Interviewer: The starting design is an antibody Fv against a bacterial DUF7710 domain-containing protein.

Target: MDYIWIFKGSGKTEFPSAVFSKKSNAIKWIAENELTGVLTKYPIDIPLFEWAIENDYFTPKNELQRNAKAIENFNSAYLEHYHFKKGK

Starting design: VH: EVQLVESGGGLVQPGGSLRLSCAASGFTVGDAFIHWVRQSPGKGLEWVARIHAAAGTARYADSVKGRFTISADTSKNTAYLQMNSLRAEDTAIYYCSRMQPGRGDALDYWGQGTLVTVSS VL: DIQMTQSPILLSASVGDRVTITCRASQDIYDALAWYQQRTNGSPRLLIYSADDLFSGVPSRFSGSRSGTDFTLTISSLQPEDIADYYCQQHKKLPYTFGAGTKVEIK

Here is the predicted structure of the unmutated complex.
Amino acid sequence: MDYIWIFKGSGKTEFPSAVFSKKSNAIKWIAENELTGVLTKYPIDIPLFEWAIENDYFTPKNELQRNAKAIENFNSAYLEHYHFKKGK
Amino acid sequence: EVQLVESGGGLVQPGGSLRLSCAASGFTVGDAFIHWVRQSPGKGLEWVARIHAAAGTARYADSVKGRFTISADTSKNTAYLQMNSLRAEDTAIYYCSRMQPGRGDALDYWGQGTLVTVSS
Amino acid sequence: DIQMTQSPILLSASVGDRVTITCRASQDIYDALAWYQQRTNGSPRLLIYSADDLFSGVPSRFSGSRSGTDFTLTISSLQPEDIADYYCQQHKKLPYTFGAGTKVEIK
């Protein structure tokens, strides 16, 4: 399973501002530009809902937790992530 | 100051039972996965079981499935390995270790280990 | 099950040498590989996770790398306290599996 690093800035936008294949390149870019936000490691080609179930991070308890809305809105604090303030 | 301390190992006859404890300090067991890994001269390091302590979701190696039960008591910050129907090949040093989701999937802290000897 | 083939079994080197230990996965595990150190009478200690990420408190002379299913632990300048057994471990898929180990000693 391949992974990618996604940076989401601190602003009100809901979209990431950069994607990196290597953590070190992301950290260098964040430091050089003194950025504030969250850098998160996402699995490639596996939806988060499936990833979380496979890893025992999430166990659906009822059909509402398995429906289209649950799948499309799924996110997990168990994704590896790092918070930055002004590059640090 | 993260620490894991195993206890409950000892000498037991084949077919016997033993309960290992893994007392955690410096972190909340409910925020983590706890693993048991054993080490023997014949098989080296062998993963045994894993529990997501808050959810109670457990996974087992095929070699122990049906005989061993991993559990956690979050109020005591402690995980357990109940070992039933013990066999000679279960003889090993048993370690508990932590996997902290969101900080990588490796076993970042290990206890000192507790020896289980299964012999007639 | 994913087999982890580790080499060499025994490695003798002098203080200050660059030391390399290799581990091959029997199938693709991407970066889901950890390296552990175990000193005599000690417990395993995490060195490297996710193939090349240095764990907190581990000396910078330790590094990891990946090329496909081949993984490498490097000690840039061997120190006397690095005498230990070293193990790789995949954490992509259950059951988690370990290499057979590499004993590192000073000659």
């Amino acid at each position: 399973m391949d992974y990618i690093w996604i940076f989401k800035g601190s602003g009100k936008t809901e979209f990431p501002s950069a994607v990196f294949s290597k953590k070190s390149n992301a950290i260098k870019w964040i430091a050089e530009n003194e950025l504030t936000g969250v850098l998160t490691k996402y699995p490639i080609d596996i939806p988060l809902f499936e990833w979380a179930i496979e890893n025992d991070y999430f166990t659906p308890k009822n059909e509402l937790q398995r429906n289209a809305k649950a799948i499309e809105n799924f996110n997990s604090a168990y994704l590896e992530h790092y918070h930055f303030k002004k590059g640090k | 100051e993260v620490q894991l301390v195993e206890s409950g190992g000892g000498l037991v006859q084949p077919g016997g039972s033993l309960r290992l404890s893994c007392a955690a300090s410096g972190f909340t067991v409910g925020d983590a996965f706890i693993h048991w890994v054993r080490q023997s001269p014949g098989k080296g390091l062998e993963w045994v079981a894993r529990i997501h302590a808050a959810a109670g979701t457990a996974r087992y190696a095929d070699s122990v499935k049906g005989r061993f039960t991993i559990s956690a008591d979050t109020s005591k910050n402690t995980a357990y390995l109940q070992m039933n129907s013990l066999r000679a090949e279960d003889t090993a040093i048993y370690y508990c270790s932590r996997m902290q989701p969101g900080r990588g999937d490796a076993l970042d802290y290990w206890g000192q280990g507790t020896l289980v000897t299964v012999s007639s | 099950d994913i087999q982890m083939t580790q080499s060499p079994i025994l490695l003798s080197a002098s203080v200050g040498d660059r030391v390399t230990i290799t581990c091959r996965a029997s199938q693709d595990i991407y970066d889901a590989l950890a390296w552990y150190q175990q000193r005599t009478n000690g417990s395993p200690r995490l060195l490297i996770y996710s193939a090349d990420d240095l764990f907190s408190g581990v000396p910078s002379r330790f590094s990891g790398s990946r090329s496909g299913t081949d993984f490498t632990l490097t000690i840039s300048s061997l120190q006397p306290e690095d005498i230990a057994d070293y193990y790789c471990q995949q954490h992509k898929k259950l059951p988690y599996t370990f290499g057979a180990g590499t004993k590192v000693e000073i000659k």

How does it sit?

Designer: The heavy chain gathers around target Asp56, Tyr57 and Tyr78, with heavy Arg50 and Arg59 forming salt bridges to the aspartate. The light chain meets the target's N-terminus, Lys41 and Tyr82. Numbering is sequential along each chain. All structures and binding effects here are computed estimates, untested by experiment.

Interviewer: Heavy His52, in CDR-H2, hydrogen-bonds to the backbone of target Asp56 and rests against Tyr78. Is p.His52Arg a gain-of-affinity change?

Designer: No, predicted affinity is about the same, so histidine stays. Arginine bonds to the backbone of target Asp56 and Tyr57 and leans on Tyr57 instead of Tyr78, apparently an even trade.

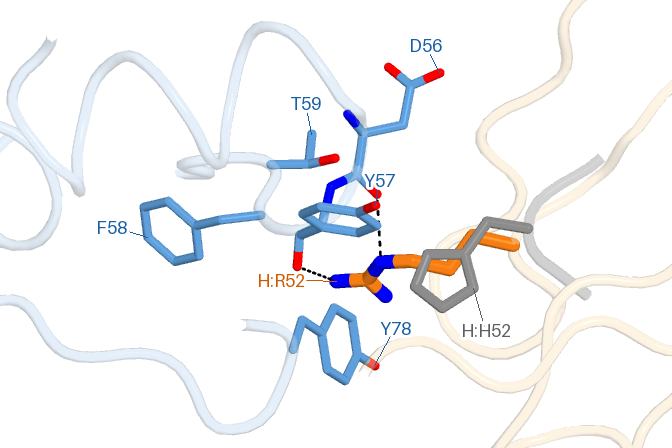
Heavy p.His52Arg near target Asp56, Tyr57 and Tyr78, with the old side chain gray, the new one orange and target residues blue. Only one of the repeated predictions is pictured each time, with dashes for its possible hydrogen bonds; a bond that most other predictions lack is treated as absent in the text.

Interviewer: Heavy Gly102, in CDR-H3, bonds backbone to backbone with target Tyr78. How would you classify the effect of p.Gly102Pro on binding?

Designer: Decreased, by prediction, and no reliable placement emerges. Proline lacks an amide hydrogen and restricts the backbone, either of which could disturb this close approach.

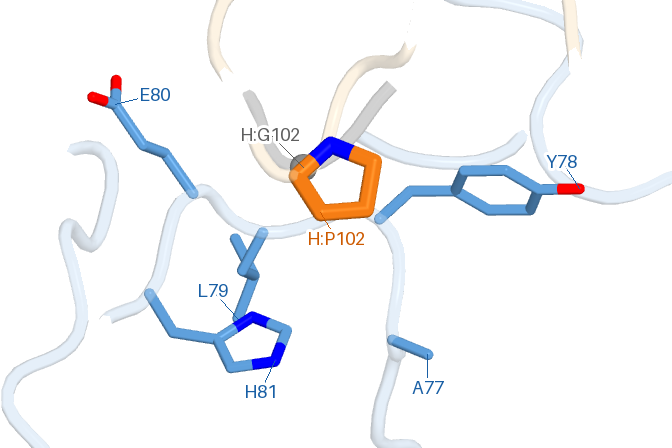
Heavy p.Gly102Pro beside target Ala77 through His81.

Interviewer: Light Tyr30, in CDR-L1, lies against target Met1, Asp2 and Tyr3, bonding to the Tyr3 backbone. Is p.Tyr30Ser better, worse or a tie?

Designer: A predicted tie, so tyrosine stays. Serine touches only target Asp2, which suggests that the ring's other contacts add little in this design.

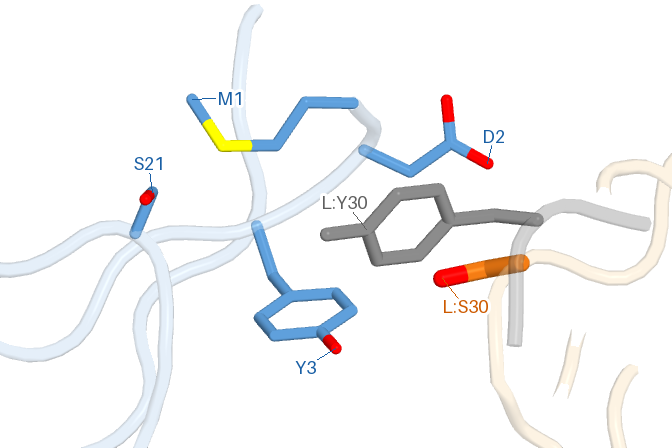
Light p.Tyr30Ser with target Met1, Asp2 and Tyr3.

Interviewer: Another design combines heavy p.Met99Gln with light p.Lys92Asp and p.Tyr96Leu. Of these CDR3 residues, only light Lys92 steadily touches the target, at Met1. A gain or a loss for binding?

Designer: Seemingly a loss, and the modeled complex is too uncertain to read contacts from. The charge reversal or altered loop support could be responsible, but the changes cannot be separated.

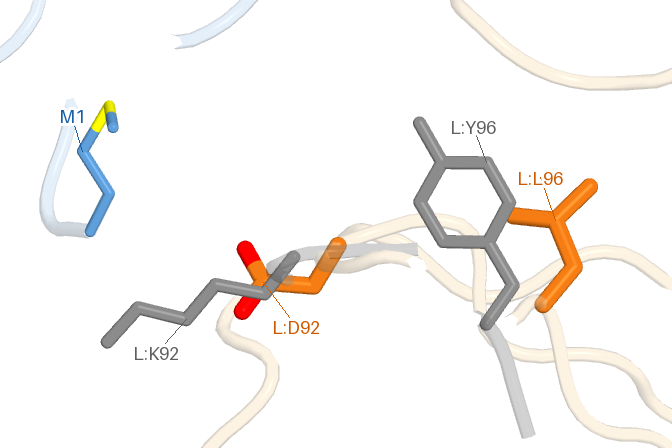
Light p.Lys92Asp and p.Tyr96Leu with target Met1.

Interviewer: Heavy Thr57 touches target Asp56, light Tyr30 covers the target's N-terminus, and light Asp31 forms a salt bridge with target Lys41. Tell me what heavy p.Thr57Asp with light p.Tyr30Trp and p.Asp31Trp does to affinity.

Designer: Lowers it, in the prediction, with no dependable binding arrangement. An acid beside target Asp56, the removed salt bridge and adjacent bulky rings are all plausible causes.

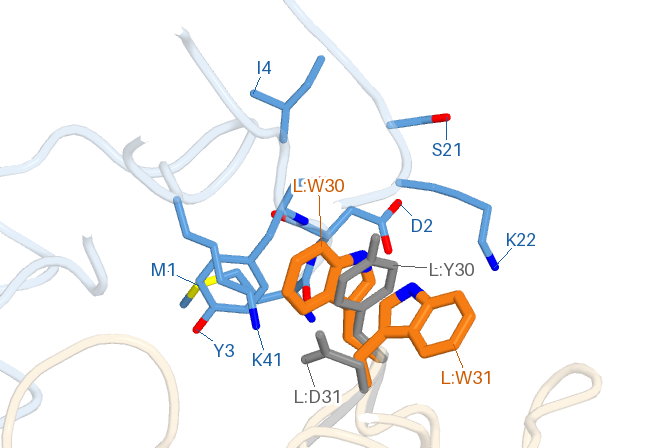
Light p.Tyr30Trp and p.Asp31Trp laid onto the earlier design's pose, near target Met1, Tyr3 and Lys41.

Interviewer: Light p.Tyr30Asp replaces that same tyrosine, alongside light p.Asp52Leu at a CDR-L2 position without steady contact. Should this design bind worse than the best design so far?

Designer: Yes, it is expected to bind worse, and its placement is unresolved. Since serine is tolerated at light position 30, repulsion from target Asp2 seems likelier than loss of the ring, though the leucine may also matter.

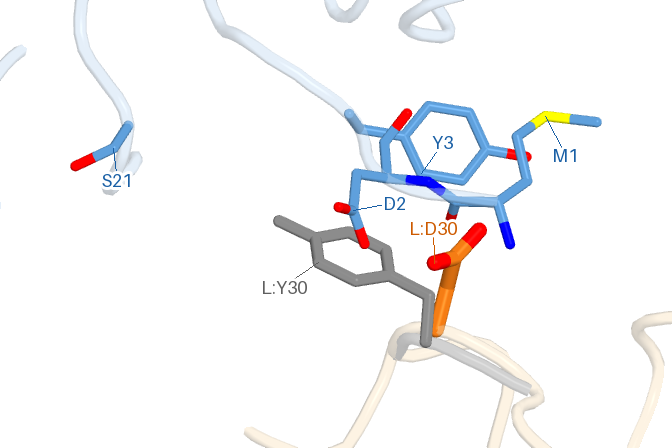
Light p.Tyr30Asp laid onto the earlier design's pose, near target Met1, Asp2 and Tyr3.

Interviewer: Heavy Asp105, in CDR-H3, hydrogen-bonds to target Tyr57. Is p.Asp105Trp a gain-of-affinity change?

Designer: No, it reduces predicted affinity and leaves no trustworthy pose. Tryptophan probably forfeits that bond and crowds the site. The starting design remains the best design so far.

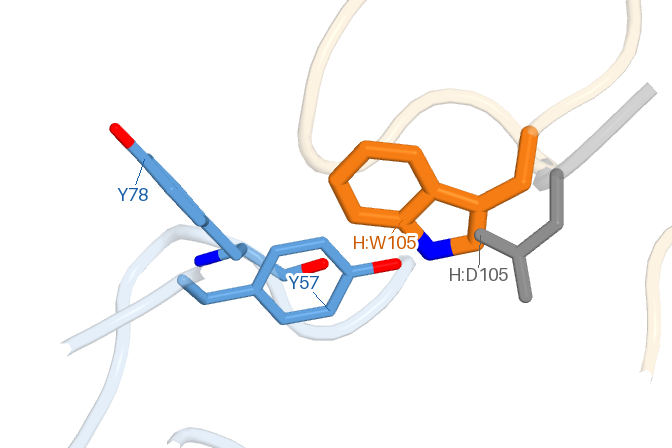
Heavy p.Asp105Trp with target Tyr57 and Tyr78.

Interviewer: Take heavy p.Thr28Ser, p.His52Asn and p.Arg103Ile together. Thr28 has no lasting contact, His52 meets target Asp56 and Tyr78, and Arg103 grazes target Glu80, His81 and Tyr82. Is binding increased, decreased or unchanged?

Designer: Increased, by prediction, and all three changes carry forward. Heavy Asn52 keeps the bond to the target Asp56 backbone, while heavy Ser28 and Ile103 make no steady contact. Heavy Phe33 now reaches target Tyr78, heavy Arg50 bonds to the target Asn55 backbone, and the heavy Ala55 backbone bonds to target Lys61.

Meanwhile, heavy Pro101 leaves target Tyr57, heavy Gly102 loses its bond to target Tyr78, and light Tyr30 leaves target Met1. The interface seems to resettle, and no single change can take the credit.

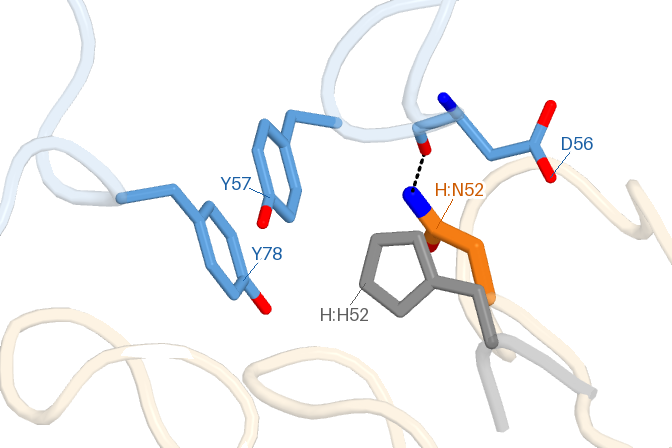
Heavy p.His52Asn with target Asp56, Tyr57 and Tyr78.

Interviewer: In that design, heavy Ala53 has no steady contact, while heavy Thr57 touches target Asp56 and hydrogen-bonds to Thr59. Tag heavy p.Ala53Pro with p.Thr57Val as better, worse or a tie.

Designer: Better, as modeled, and both are kept. Valine still rests on target Asp56 but gives up the hydrogen bond, and proline has no steady partner. The heavy Ala54 backbone takes over the bond to target Lys61, while heavy Ala55 settles against target Phe58 and bonds through its backbone to Thr59. Proline may favor a closer-fitting CDR-H2 shape, though its effect is not isolated.

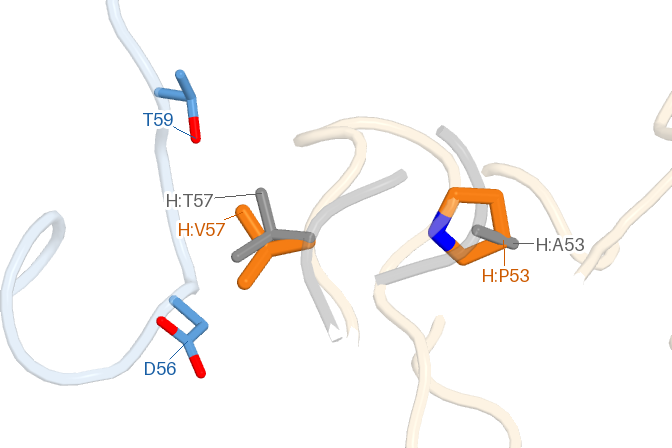
Heavy p.Thr57Val and p.Ala53Pro with target Asp56 and Thr59.

Interviewer: With heavy Ala54 now bonding to target Lys61, is p.Ala54Lys a gain or a loss, in your view?

Designer: A large predicted loss. Lysine only brushes target Tyr78, and the Lys61 bond disappears. Heavy Ala55 loses target Phe58 and Thr59, and heavy Pro101 loses target Ala77. A long, positive side chain near target Lys61 probably displaces the loop.

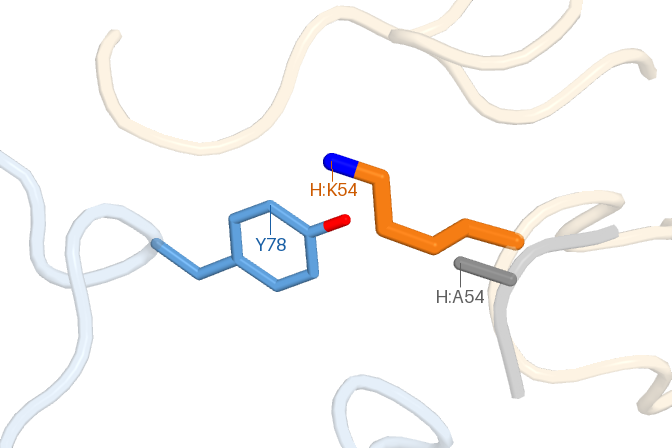
Heavy p.Ala54Lys with target Tyr78.

Interviewer: Light Asp31 pairs with target Lys41 but lies near Glu80, and light Asp52 skims target Lys23. Tell me what light p.Asp31Asn with p.Asp52Lys does to affinity.

Designer: Lowers it sharply, in the prediction. Neither new residue holds a target contact. Removing acids and adding a positive charge near the target's lysines likely spoils the charge match, although each change's share is unknown.

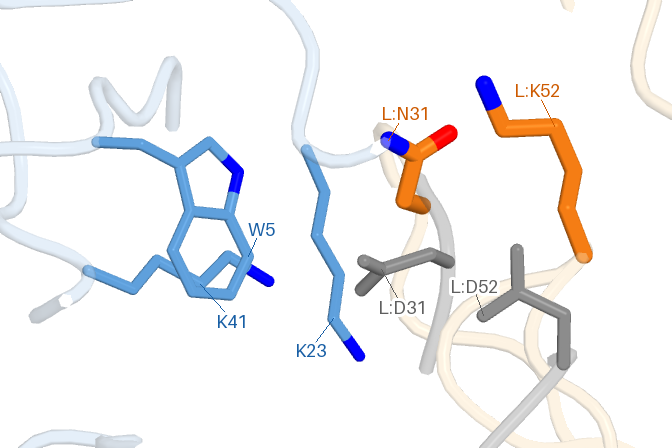
Light p.Asp31Asn and p.Asp52Lys with target Trp5, Lys23 and Lys41.

Interviewer: Light Asp53, in CDR-L2, forms a salt bridge with target Lys23, touches and hydrogen-bonds to Tyr82, and sits near Glu80. Should p.Asp53Ser bind worse than the best design so far?

Designer: No, it is predicted to bind better, and it carries forward. Serine hydrogen-bonds to target Lys23 and Tyr82 and still lies against the latter. Relief of repulsion from target Glu80 probably outweighs the lost salt bridge.

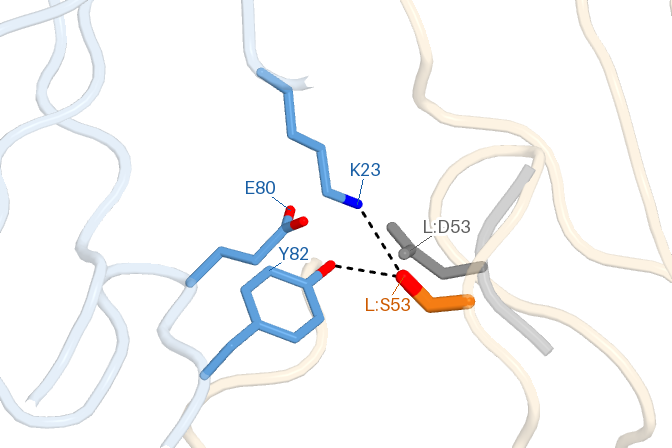
Light p.Asp53Ser with target Lys23, Glu80 and Tyr82.

Interviewer: Heavy Ala55 meets target Phe58 and Thr59, and heavy Asp105 bonds to target Tyr57. Is heavy p.Ala55Leu with p.Asp105Val a gain in affinity?

Designer: No, it greatly reduces computed affinity. Leucine contacts target Tyr57 and Phe58, but the loop's backbone bonds to target Thr59 and Lys61 vanish, and valine scarcely reaches Tyr57. Light-chain contacts shift too, with Tyr30 trading target Lys41 for Asp2. The lost heavy-chain hydrogen bonds are a likely cost, and either change could dominate.

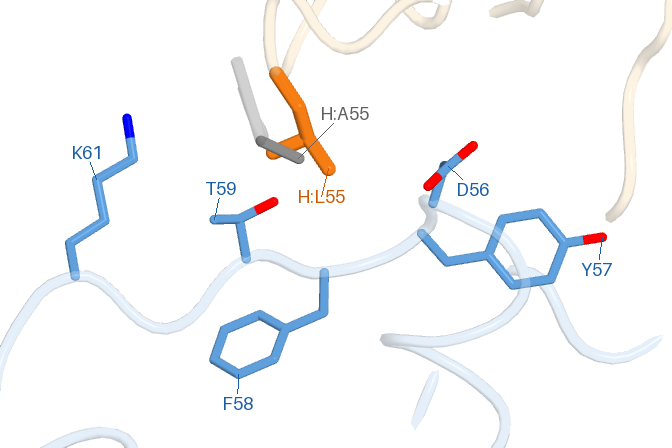
Heavy p.Ala55Leu with target Tyr57, Phe58, Thr59 and Lys61.

Interviewer: Light Ser50, in CDR-L2, hydrogen-bonds to target Glu80. Classify the effect of p.Ser50Met on binding.

Designer: Strongly decreased, as modeled. Methionine presses against target Glu80 without bonding. Heavy Gly102 loses a backbone bond to target His81, and light Tyr30 moves from target Tyr3 and Lys41 to Met1. A longer, nonpolar side chain seems to suit the carboxylate poorly and unsettle both chains.

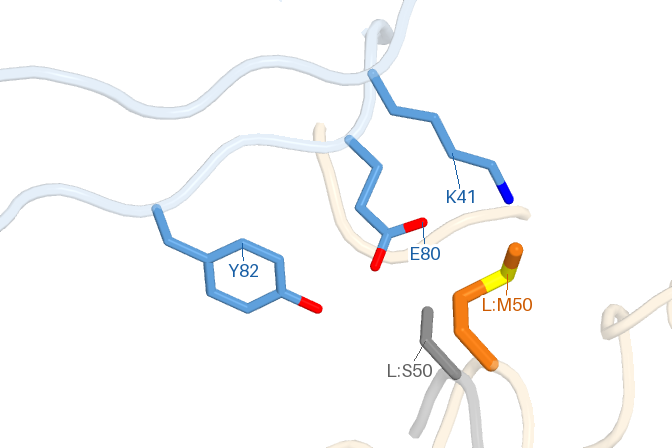
Light p.Ser50Met with target Lys41, Glu80 and Tyr82.

Interviewer: In the best design so far, heavy Gly102 bonds backbone to backbone with target Ala77 and His81. Is p.Gly102Tyr better, worse or a tie?

Designer: Far worse, by prediction. Tyrosine lies against target Tyr78 and His81 without those bonds. Heavy Pro101 regains target Tyr57, but heavy Ala54 and Ala55 lose their hold on target Phe58, Thr59 and Lys61. Together with the proline result, this suggests the site needs glycine's small size and flexibility.

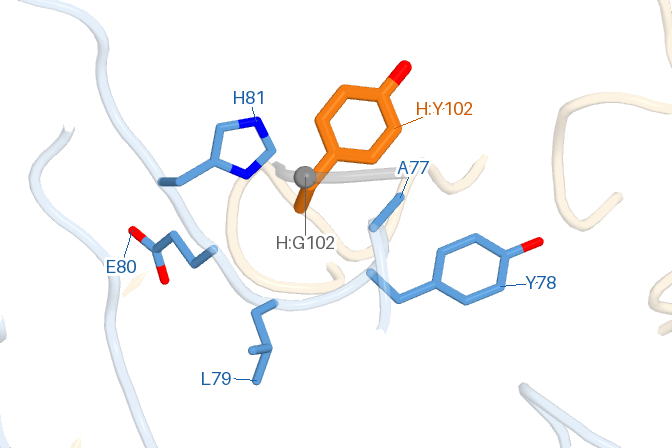
Heavy p.Gly102Tyr beside target Ala77 through His81.

Interviewer: Which design is best overall?

Designer: The one carrying heavy p.Thr28Ser, p.His52Asn, p.Ala53Pro, p.Thr57Val and p.Arg103Ile, plus light p.Asp53Ser. It is predicted to bind far better than the start, with moderate confidence in the modeled interface.

Final design: VH: EVQLVESGGGLVQPGGSLRLSCAASGFSVGDAFIHWVRQSPGKGLEWVARINPAAGVARYADSVKGRFTISADTSKNTAYLQMNSLRAEDTAIYYCSRMQPGIGDALDYWGQGTLVTVSS VL: DIQMTQSPILLSASVGDRVTITCRASQDIYDALAWYQQRTNGSPRLLIYSADSLFSGVPSRFSGSRSGTDFTLTISSLQPEDIADYYCQQHKKLPYTFGAGTKVEIK

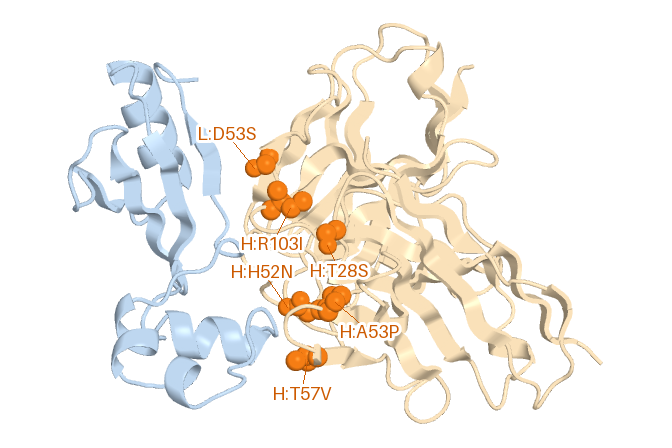
The whole final complex, with the target pale blue, the binder pale orange and side chains that differ from the start as orange spheres.

Interviewer: What does this target want from a binder?

Designer: The predictions favor small residues that let the binder's backbone come close: heavy Ala54 and Ala55 against target Phe58, Thr59 and Lys61, and heavy Gly102 against target Ala77 and His81. Heavy Asn52, Pro53 and Val57 suit this arrangement, though they are favored only as parts of combined changes. Around target Asp56 and Tyr57, the model uses the ring of heavy Phe33 and the positive charges of heavy Arg50 and Arg59, none of them varied, plus a hydrogen bond from heavy Asp105.

On the light chain, the predictions favor acids at positions 31 and 52, facing target Lys41 and Lys23, and small, neutral hydroxyl side chains at 50 and 53, near target Glu80 and Tyr82. Light position 30 tolerates serine, at least in the starting design.

They disfavor bulk at heavy 54 and 102 or light 50, proline at heavy 102, hydrophobic replacements for heavy Asp105, and an acid at light 53. Above all, they discourage trading the close hydrogen bonds of these small residues for larger side chains.